# Nanobody against a DUF6794 domain: what each change does to the predicted interface

Target, the DUF6794 domain-containing protein from Undibacterium (possibly one domain of it): MIAEKMSALIPSDSPPKSKKLSGTLPRSQWPETVGETVEDLLSRLSPQDKEMIRATRREDLILFRRGLGRSISKHYGLNQGNRRLFMAACGRRCNPADAAFRIIESLWLRLRGN

Binder, a nanobody, starting design: QVQLQESGGGLVMTGGSLRLSCAVSGRGSEIVMMAWFRQAPGKEREFVSGMVLKYGFTYSADSVKDRFTISRDKTKNTVYLQMNSLKPEDTAVYYCAASGGPFLFDFEDEDNYNYWGQGTQVTVSS

The predicted pose of the binder on its target:
């Protein structure tokens, strides 16, 4: 009874900030597809972070390019030879920042139920 | 150039309330996010609360999220920090900071903020 009430009073929020995208994953843990990357991002992002992304309009996603996009590029090795993810995200016609942005767009679509 | 000026600090008893203000002057059109940081004596400066201005999203450190509320008055170009249920451990110099872009995973990273106020002292006594 008391434990249930305490659980009901605990905010649904995850930690206010996540450092889980700091640094770079070991090569053995690099995702190779956009889908795998989005699933990994969903496992690391707080509910508050997810809501911020979900509620942002498509035309405003560019505002995350320098923050979230840079973190994605570092964490998943886009600057360090993760060629399979790079090719899956946008192929030969883009750079790591563009690949990271494609991943952000895919994440955004998933959060909106697409 | 953007200039930030804090006000509203002072001495308050445990359990009391204060409202800090941060007035923004200059060219603020490129500011996307604003935040409050604080530095207690002998400690490193730490994030308190922040806001993504366009969307009104707010974000607060766990230690204050149920007691402090960040808000904005667009007509006065001012951001506020309402501090309730104050405790002695809230004693610190409080700084207003601003950034040109939201850094979702770097909200609490001081290095992402381009503009800083001079700080206002808050002292919570027993």
């Amino acid at each position: 009874m008391i434990a249930e009430k305490m659980s009901a009073l605990i905010p649904s929020d995850s930690p206010p900030k996540s450092k889980k995208l700091s640094g770079t994953l070991p090569r053995s843990q690099w995702p190779e597809t956009v889908g795998e990357t989005v699933e990994d991002l969903l496992s690391r992002l707080s509910p508050q972070d997810k809501e911020m992304i979900r509620a942002t309009r498509r035309e405003d996603l560019i505002l995350f390019r320098r923050g979230l996009g840079r973190s994605i590029s570092k964490h998943y090795g886009l600057n360090q030879g993760n060629r399979r993810l790079f090719m899956a995200a946008c192929g030969r016609r883009c750079n790591p920042a563009d690949a990271a942005f494609r991943i952000i767009e895919s994440l955004w679509l998933r959060l909106r139920g697409n | 150039q953007v200039q930030l000026q804090e006000s509203g600090g002072g001495l308050v008893m445990t359990g009391g309330s204060l409202r800090l203000s941060c007035a923004v002057s200059g060219r603020g059109s490129e500011i996307v996010m604003m935040a409050w940081f604080r530095q207690a004596p002998g400690k490193e400066r730490e994030f308190v609360s922040g806001m993504v201005l366009k969307y009104g999203f707010t974000y607060s450190a766990d230690s204050v999220k149920d007691r402090f509320t960040i808000s904005r008055d667009k007509t006065k170009n001012t951001v506020y920090l309402q501090m309730n249920s104050l405790k002695p451990e809230d004693t610190a110099v409080y700084y207003c900071a601003a950034s040109g872009g939201p850094f979702l995973f770097d909200f609490e990273d001081e290095d992402n903020y381009n503009y800083w106020g001079q700080g206002t002292q808050v002292t919570v006594s027993s």

Numbering runs sequentially along each chain as shown, not by an antibody scheme. The structures here are computer models, and every verdict on binding is computed from them; nothing has been measured.

The site on the target is built from two helical stretches, roughly Gln48 to Ala55 and Asp60 to Ser71, plus nearby loops. It mixes greasy residues (Met52, Ile53, Leu63, Phe64, Leu68) with acids (Asp49, Asp60) and bases (Lys17, Lys20, Arg57, Arg66). In the starting model, the binder's CDR2 covers Met52 and reaches Thr56, Arg57 and Asp60. Its CDR3 lays Pro102, Phe103, Leu104 and Phe105 over the greasy part, from Leu21 and Leu45 across to Phe64 and Leu68.

Each round below tries its changes on the working design, meaning the best one so far.

## Round 1: Y55N

This change swaps the tyrosine at CDR2 position 55 for asparagine. Predicted binding is reduced, so the working design keeps Tyr55. In the starting model, Tyr55 rests against target Thr56 and Asp60, and its side chain hydrogen-bonds to Asp60 and to the backbone of Arg57. The model of the variant is too uncertain to say what Asn55 touches. A likely reason is size: asparagine is polar too, but it is smaller and has no aromatic ring to cover the surface.

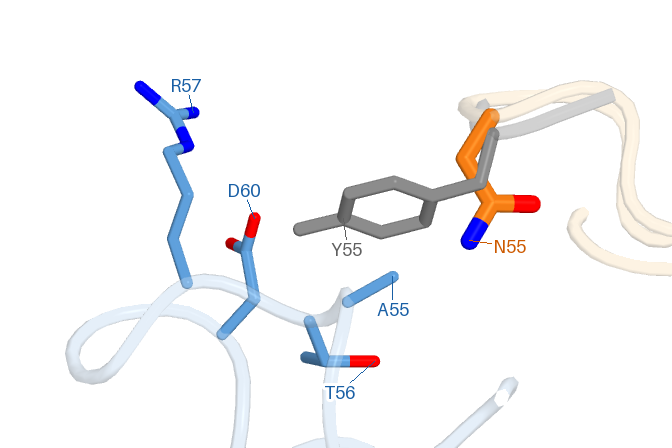
Y55N laid onto the earlier design's pose, with the old side chain in gray, the new one in orange and target residues Ala55, Thr56, Arg57 and Asp60 in blue. These views use one predicted model apiece and draw its polar contacts as dashes; the description keeps to bonds found in a majority of the models.

## Round 2: F57L

Here the CDR2 phenylalanine at position 57 becomes leucine. The result is reduced predicted binding, and Phe57 stays. Phe57 sits against target Met52 in the working design. With leucine, the model no longer places this residue reliably, so its new contacts can't be read. Leucine is also greasy, but it is smaller than phenylalanine, and reduced coverage of the surface may be the cost.

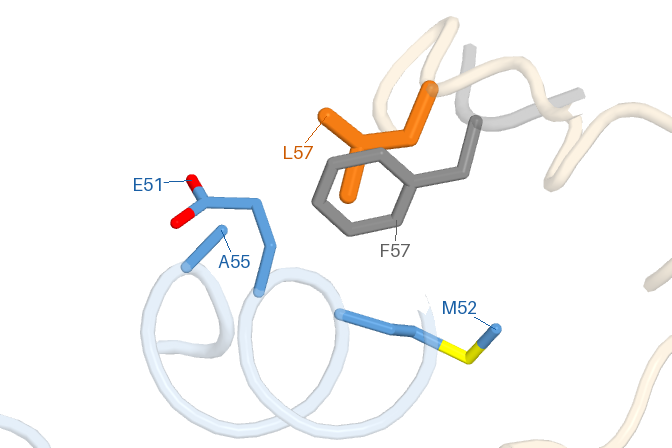
F57L, shown with target residues Glu51, Met52 and Ala55.

## Round 3: P102I

In CDR3, the proline at position 102 is replaced by isoleucine. Predicted binding is greatly improved, and Ile102 enters the working design. Pro102 already touches target Leu63 and Phe64. Ile102 keeps both contacts and adds backbone-to-backbone hydrogen bonds with Leu63 and Leu68. The probable gain is that isoleucine stays greasy while lifting proline's limits on backbone hydrogen bonding. Over in CDR2, Phe57 picks up target Glu51 while Val52 loses Met52.

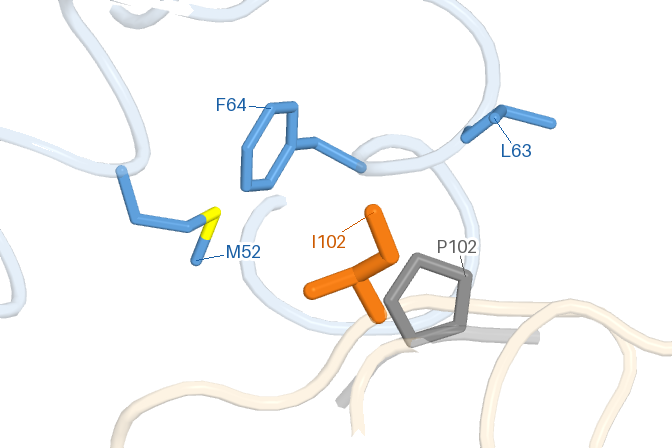
P102I, shown with target residues Met52, Leu63 and Phe64.

## Round 4: G100S + I102P

Two CDR3 changes arrive together: glycine 100 becomes serine, and isoleucine 102 goes back to proline. Predicted binding is strongly reduced, and neither is kept. Before the swap, Gly100 has only a marginal contact with target Arg66, while Ile102 holds Leu63 and Phe64 and shares the backbone hydrogen bonds. Afterward, neither residue has a dependable placement. Losing isoleucine fits round 3, but Pro102 was modelled well enough in the starting design, so Ser100 may contribute. This pair can't separate them.

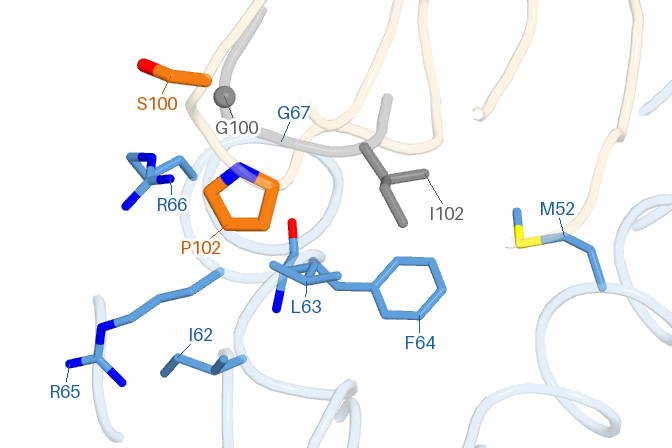
G100S + I102P laid onto the earlier design's pose, with target residues Met52, Ile62, Leu63, Phe64, Arg65, Arg66 and Gly67.

## Round 5: F57R

Position 57 comes up again, this time with phenylalanine changed to arginine. Predicted binding is improved, and Arg57 joins the working design. Phe57 lies on target Gln48, Glu51 and Met52. Arg57 keeps Gln48 and Met52, forms a salt bridge with Asp49 and hydrogen-bonds to Ser46. The likely advantage is a positive charge beside an acid, on a side chain long enough to keep touching Met52. There is a price nearby: the binder's Tyr55 gives up its hydrogen bonds to Arg57 and Asp60 of the target, though it gains contact with Met52.

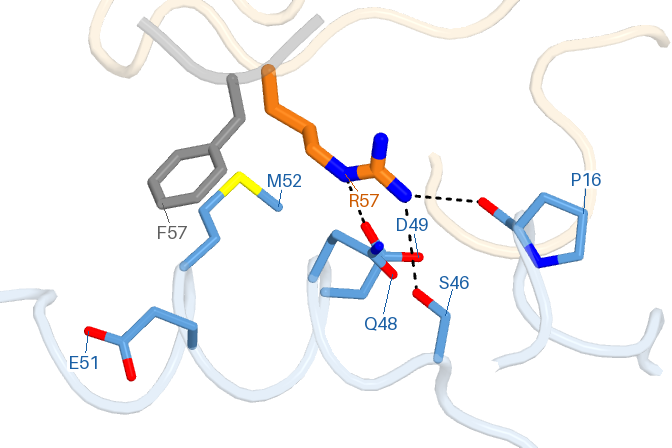
F57R, shown with target residues Pro16, Ser46, Gln48, Asp49, Glu51 and Met52.

## Round 6: Y55F + I102R

This round removes the hydroxyl from Tyr55 by making it phenylalanine, and turns Ile102 into arginine. The pair leaves predicted binding strongly reduced, and the working design stays as it was. There, Tyr55 touches target Met52 and Thr56 and hydrogen-bonds to Thr56, while Ile102 sits on Leu63 and Phe64. The variant's model doesn't settle either new side chain. A charged arginine facing two greasy residues is a plausible culprit, but this round alone doesn't isolate it.

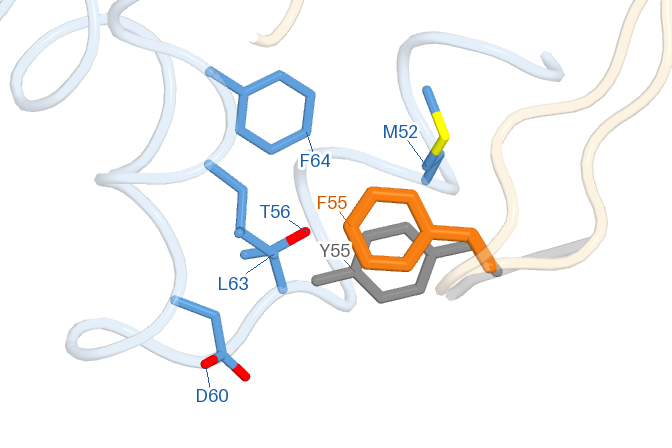
Y55F, from the Y55F + I102R variant, laid onto the earlier design's pose with target residues Met52, Thr56, Asp60, Leu63 and Phe64.

## Round 7: F103Y + N114D

Both changes are in CDR3: phenylalanine 103 to tyrosine and asparagine 114 to aspartate. Predicted binding is unchanged, so neither is carried forward. Tyr103 keeps Phe103's contact with target Gly67, as might be expected when the aromatic ring is retained. Asn114 has no lasting contact beforehand, and Asp114 only grazes Arg66. Elsewhere, the binder's Leu104 loses touch with Phe64.

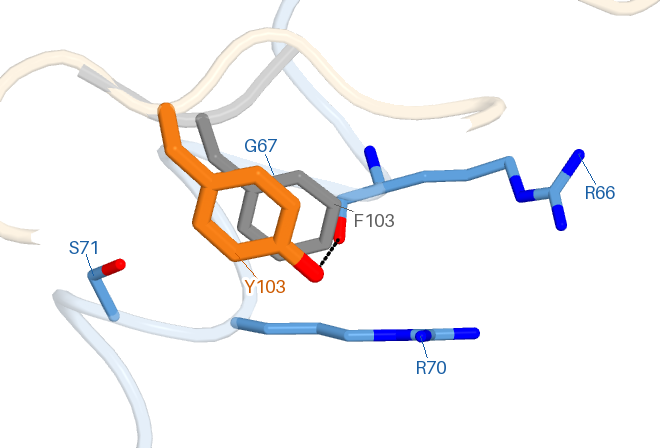
F103Y, from the F103Y + N114D variant, shown with target residues Arg66, Gly67, Arg70 and Ser71.

## Round 8: L104I

Leucine 104, in the middle of CDR3, becomes isoleucine. This makes no real difference to predicted binding, and Leu104 remains. Both side chains touch the same four target residues: Asp49, Met52, Ile53 and Phe64. The two are similar in size and greasiness, which probably explains the tie.

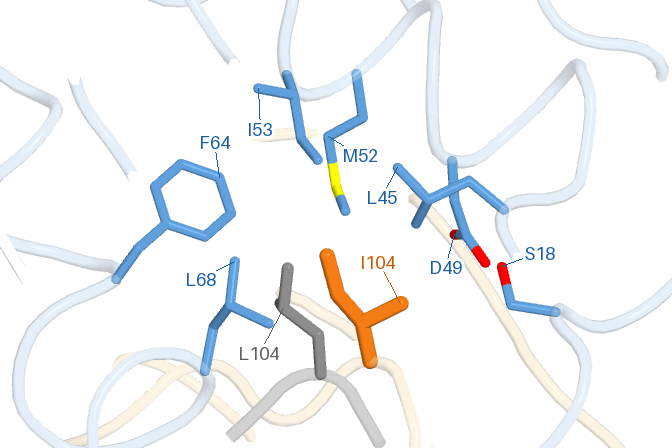
L104I, shown with target residues Ser18, Leu45, Asp49, Met52, Ile53, Phe64 and Leu68.

## Round 9: D106Q

The CDR3 aspartate at position 106 is exchanged for glutamine. Predicted binding is reduced, and Asp106 is retained. The contacts don't explain this well: Asp106 hydrogen-bonds to target Ser71, and Gln106 keeps that bond while adding one to the backbone of Leu21. Phe105 even gains Lys19, although Lys54 of the binder loses Leu63. One possibility is the lost negative charge, since this face of the target carries several lysines and arginines.

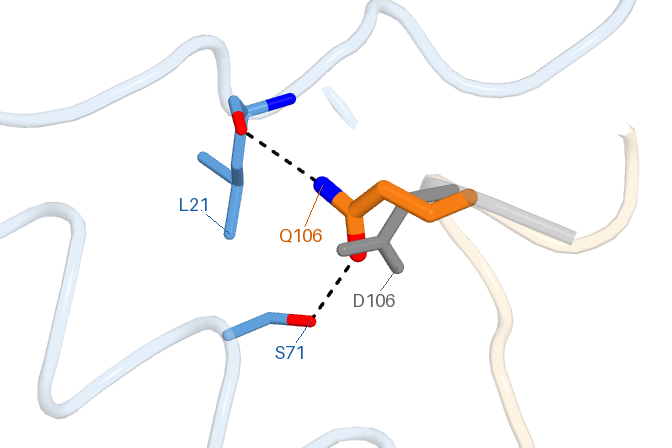
D106Q, shown with target residues Leu21 and Ser71.

## Round 10: V52L + Y55S

Two CDR2 changes are paired: valine 52 to leucine and tyrosine 55 to serine. Together they give reduced predicted binding, and both are dropped. Leu52 holds the same target residue as Val52, Met52. Ser55 also reaches Met52 but loses Thr56, both the contact and the hydrogen bond. The binder's Lys54, Arg57 and Leu104 each lose a contact as well. Serine's small size is a reasonable suspect, though the pairing leaves Leu52's share unknown.

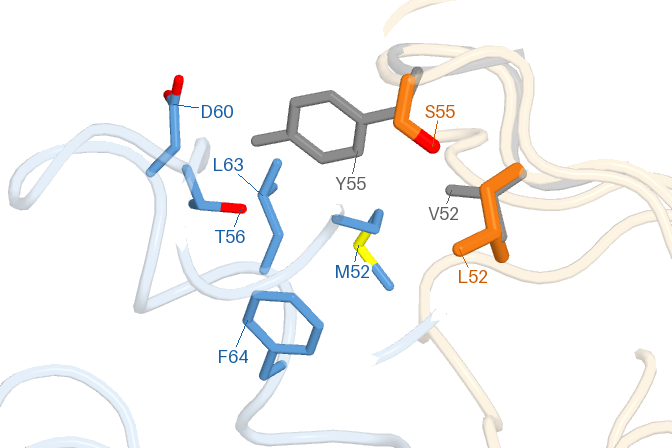
V52L + Y55S, shown with target residues Met52, Thr56, Asp60, Leu63 and Phe64.

## Round 11: G101M

Glycine 101 in CDR3, which has no side chain to offer, becomes methionine. Predicted binding is reduced, and Gly101 stays for now. That is surprising from the contacts alone. Gly101 only brushes target Arg66 and Gly67, whereas Met101 settles on Leu63 and Arg66, and Val32 in CDR1 gains Leu63. Against that, Lys54 loses Leu63, Phe105 loses Arg44, and Ile102 trades its backbone hydrogen bond with Leu68 for one with Leu63. The contact list doesn't show why the balance is unfavorable.

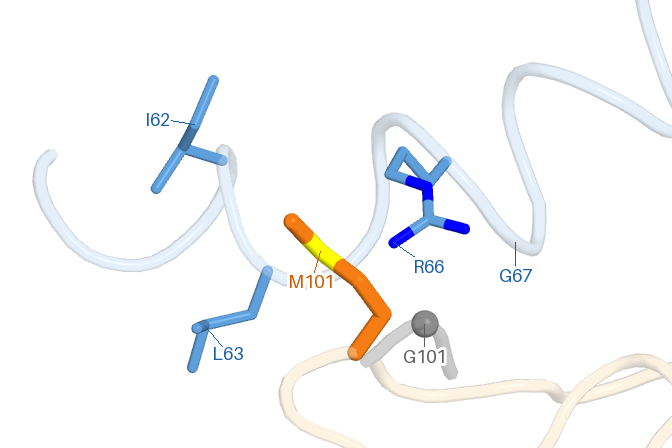
G101M, shown with target residues Ile62, Leu63, Arg66 and Gly67.

## Round 12: N114D

The asparagine-to-aspartate change at position 114 is now tested by itself. Predicted binding is unchanged, and Asn114 is kept. Asp114 forms a salt bridge with target Arg66 where Asn114 had nothing stable. At the same time, the binder's Arg57 loses its hydrogen bond to Ser46, which may offset the gain.

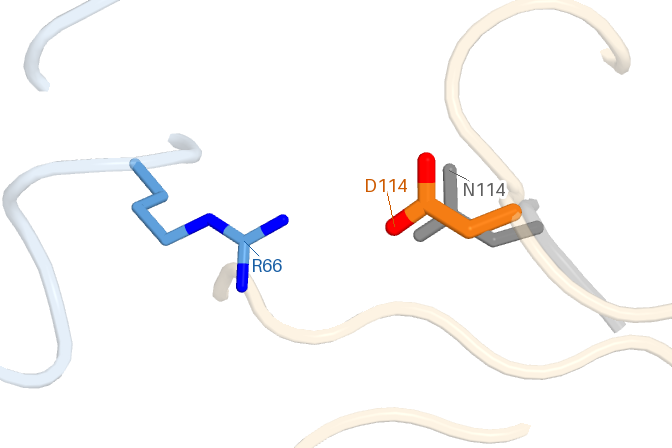
N114D, shown with target residue Arg66.

## Round 13: E108D

Glutamate 108, late in CDR3, is shortened to aspartate. Predicted binding comes out the same, and the working design keeps Glu108. Either acid makes a salt bridge with target Lys20, so the preserved negative charge is the likely reason the swap is neutral.

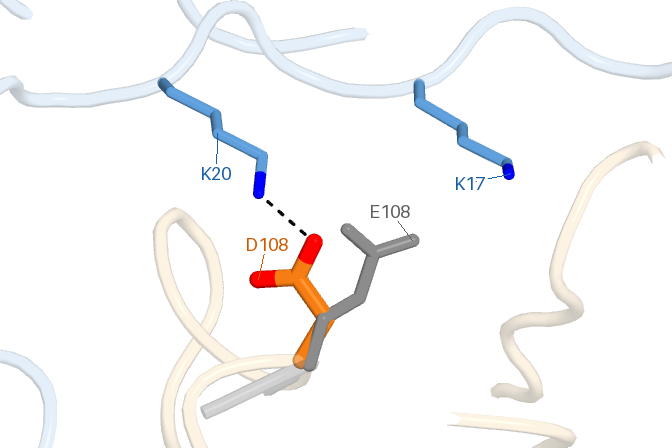
E108D, shown with target residues Lys17 and Lys20.

## Round 14: Y55F

Tyrosine 55 to phenylalanine returns without a partner. Predicted binding is unchanged, so Tyr55 stays. Phe55 gives up the hydrogen bond to target Thr56 but keeps contact with Met52 and Thr56, and also reaches Leu63 and Phe64. The aromatic ring seems to matter more here than the hydroxyl. This also makes Arg102 the stronger suspect for the large loss in round 6.

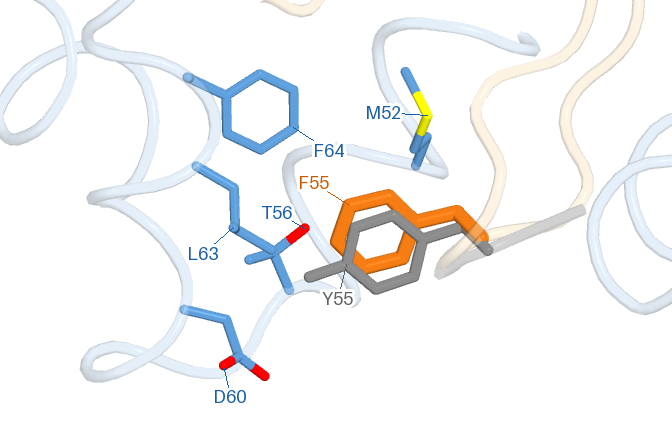
Y55F, shown with target residues Met52, Thr56, Asp60, Leu63 and Phe64.

## Round 15: Y55F + G101M

Phe55 is now combined with Met101. Predicted binding is unchanged against the working design, and neither change is adopted. Phe55 touches target Met52, Ala55 and Thr56, while Met101 again covers Leu63 and Arg66. Ile102 gains Met52, but Lys54 loses Leu63 and Phe105 loses Leu41. Met101 does less harm here than alone, and the contacts don't clearly say why.

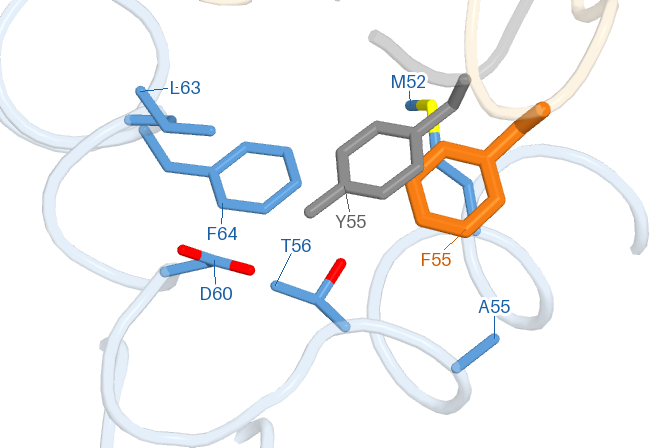
Y55F, from the Y55F + G101M variant, shown with target residues Met52, Ala55, Thr56, Asp60, Leu63 and Phe64.

## Round 16: G101M + F103Y

Met101 is tried once more, now alongside tyrosine in place of phenylalanine 103. Predicted binding is improved, and both changes enter the working design. Met101 lies on target Leu63 and Arg66, and Tyr103 keeps Gly67. Val32 gains Leu63, Ile102 gains Met52 and Tyr55 gains Ala55, while Tyr55 loses its hydrogen bond to Thr56. Since Met101 alone did worse, the benefit belongs to the pair; Tyr103 has not been tested alone, and its listed contact is no different from Phe103's.

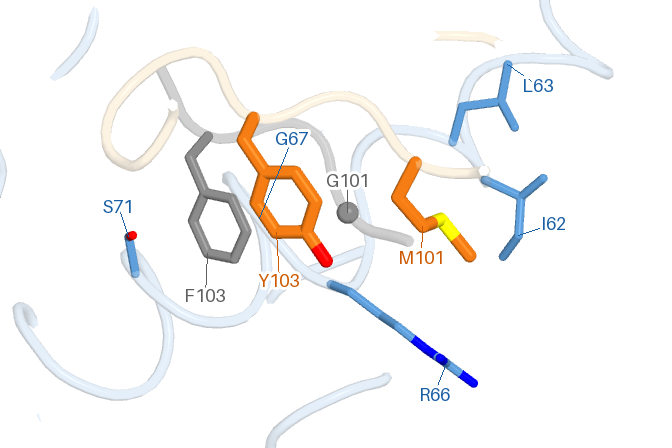
G101M + F103Y, shown with target residues Ile62, Leu63, Arg66, Gly67 and Ser71.

## The final design

The best design overall is the one from round 16, carrying F57R, G101M, P102I and F103Y. Its predicted binding is greatly improved over the start, and its interface is modelled with confidence.

Final design: QVQLQESGGGLVMTGGSLRLSCAVSGRGSEIVMMAWFRQAPGKEREFVSGMVLKYGRTYSADSVKDRFTISRDKTKNTVYLQMNSLKPEDTAVYYCAASGMIYLFDFEDEDNYNYWGQGTQVTVSS

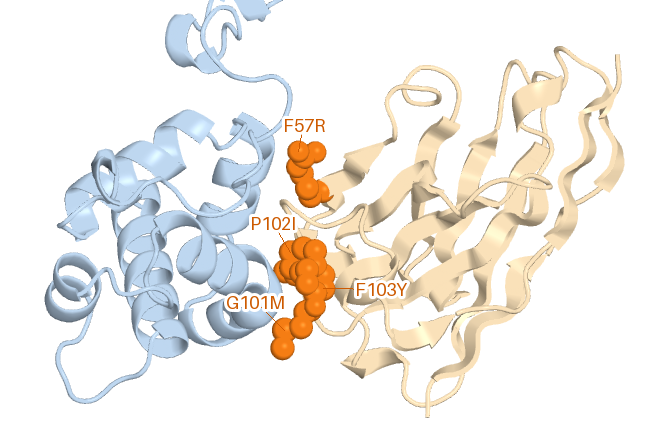
The whole final complex, with the target in pale blue, the binder in pale orange and the side chains that differ from the start as orange spheres.

## What this target wants from a binder

The predictions favor a greasy CDR3 center over target Met52, Leu63 and Phe64. Position 102 is the clearest case: isoleucine does far better than proline, and arginine there is probably harmful, although it was only tried alongside Phe55. Position 104 accepts leucine or isoleucine equally.

In CDR2, position 57 favors a long, positively charged side chain that can pair with Asp49 and still touch Met52; leucine was a poor substitute for phenylalanine there. Position 55 wants an aromatic ring. Tyrosine and phenylalanine are interchangeable in the one direct test, asparagine is worse, and serine looks poor but was tested only with Leu52.

Around the edge, acids suit the target's basic residues. Position 108 works with glutamate or aspartate facing Lys20, and position 106 is better left as aspartate than made glutamine. At position 114, a new salt bridge to Arg66 brings no predicted gain, a reminder that an added contact isn't automatically an improvement.

Positions 101 and 103 are best treated as a pair. Methionine at 101 is favored with tyrosine at 103, but not by itself. Serine at position 100 remains unresolved, because it was tried only together with the return to proline at 102.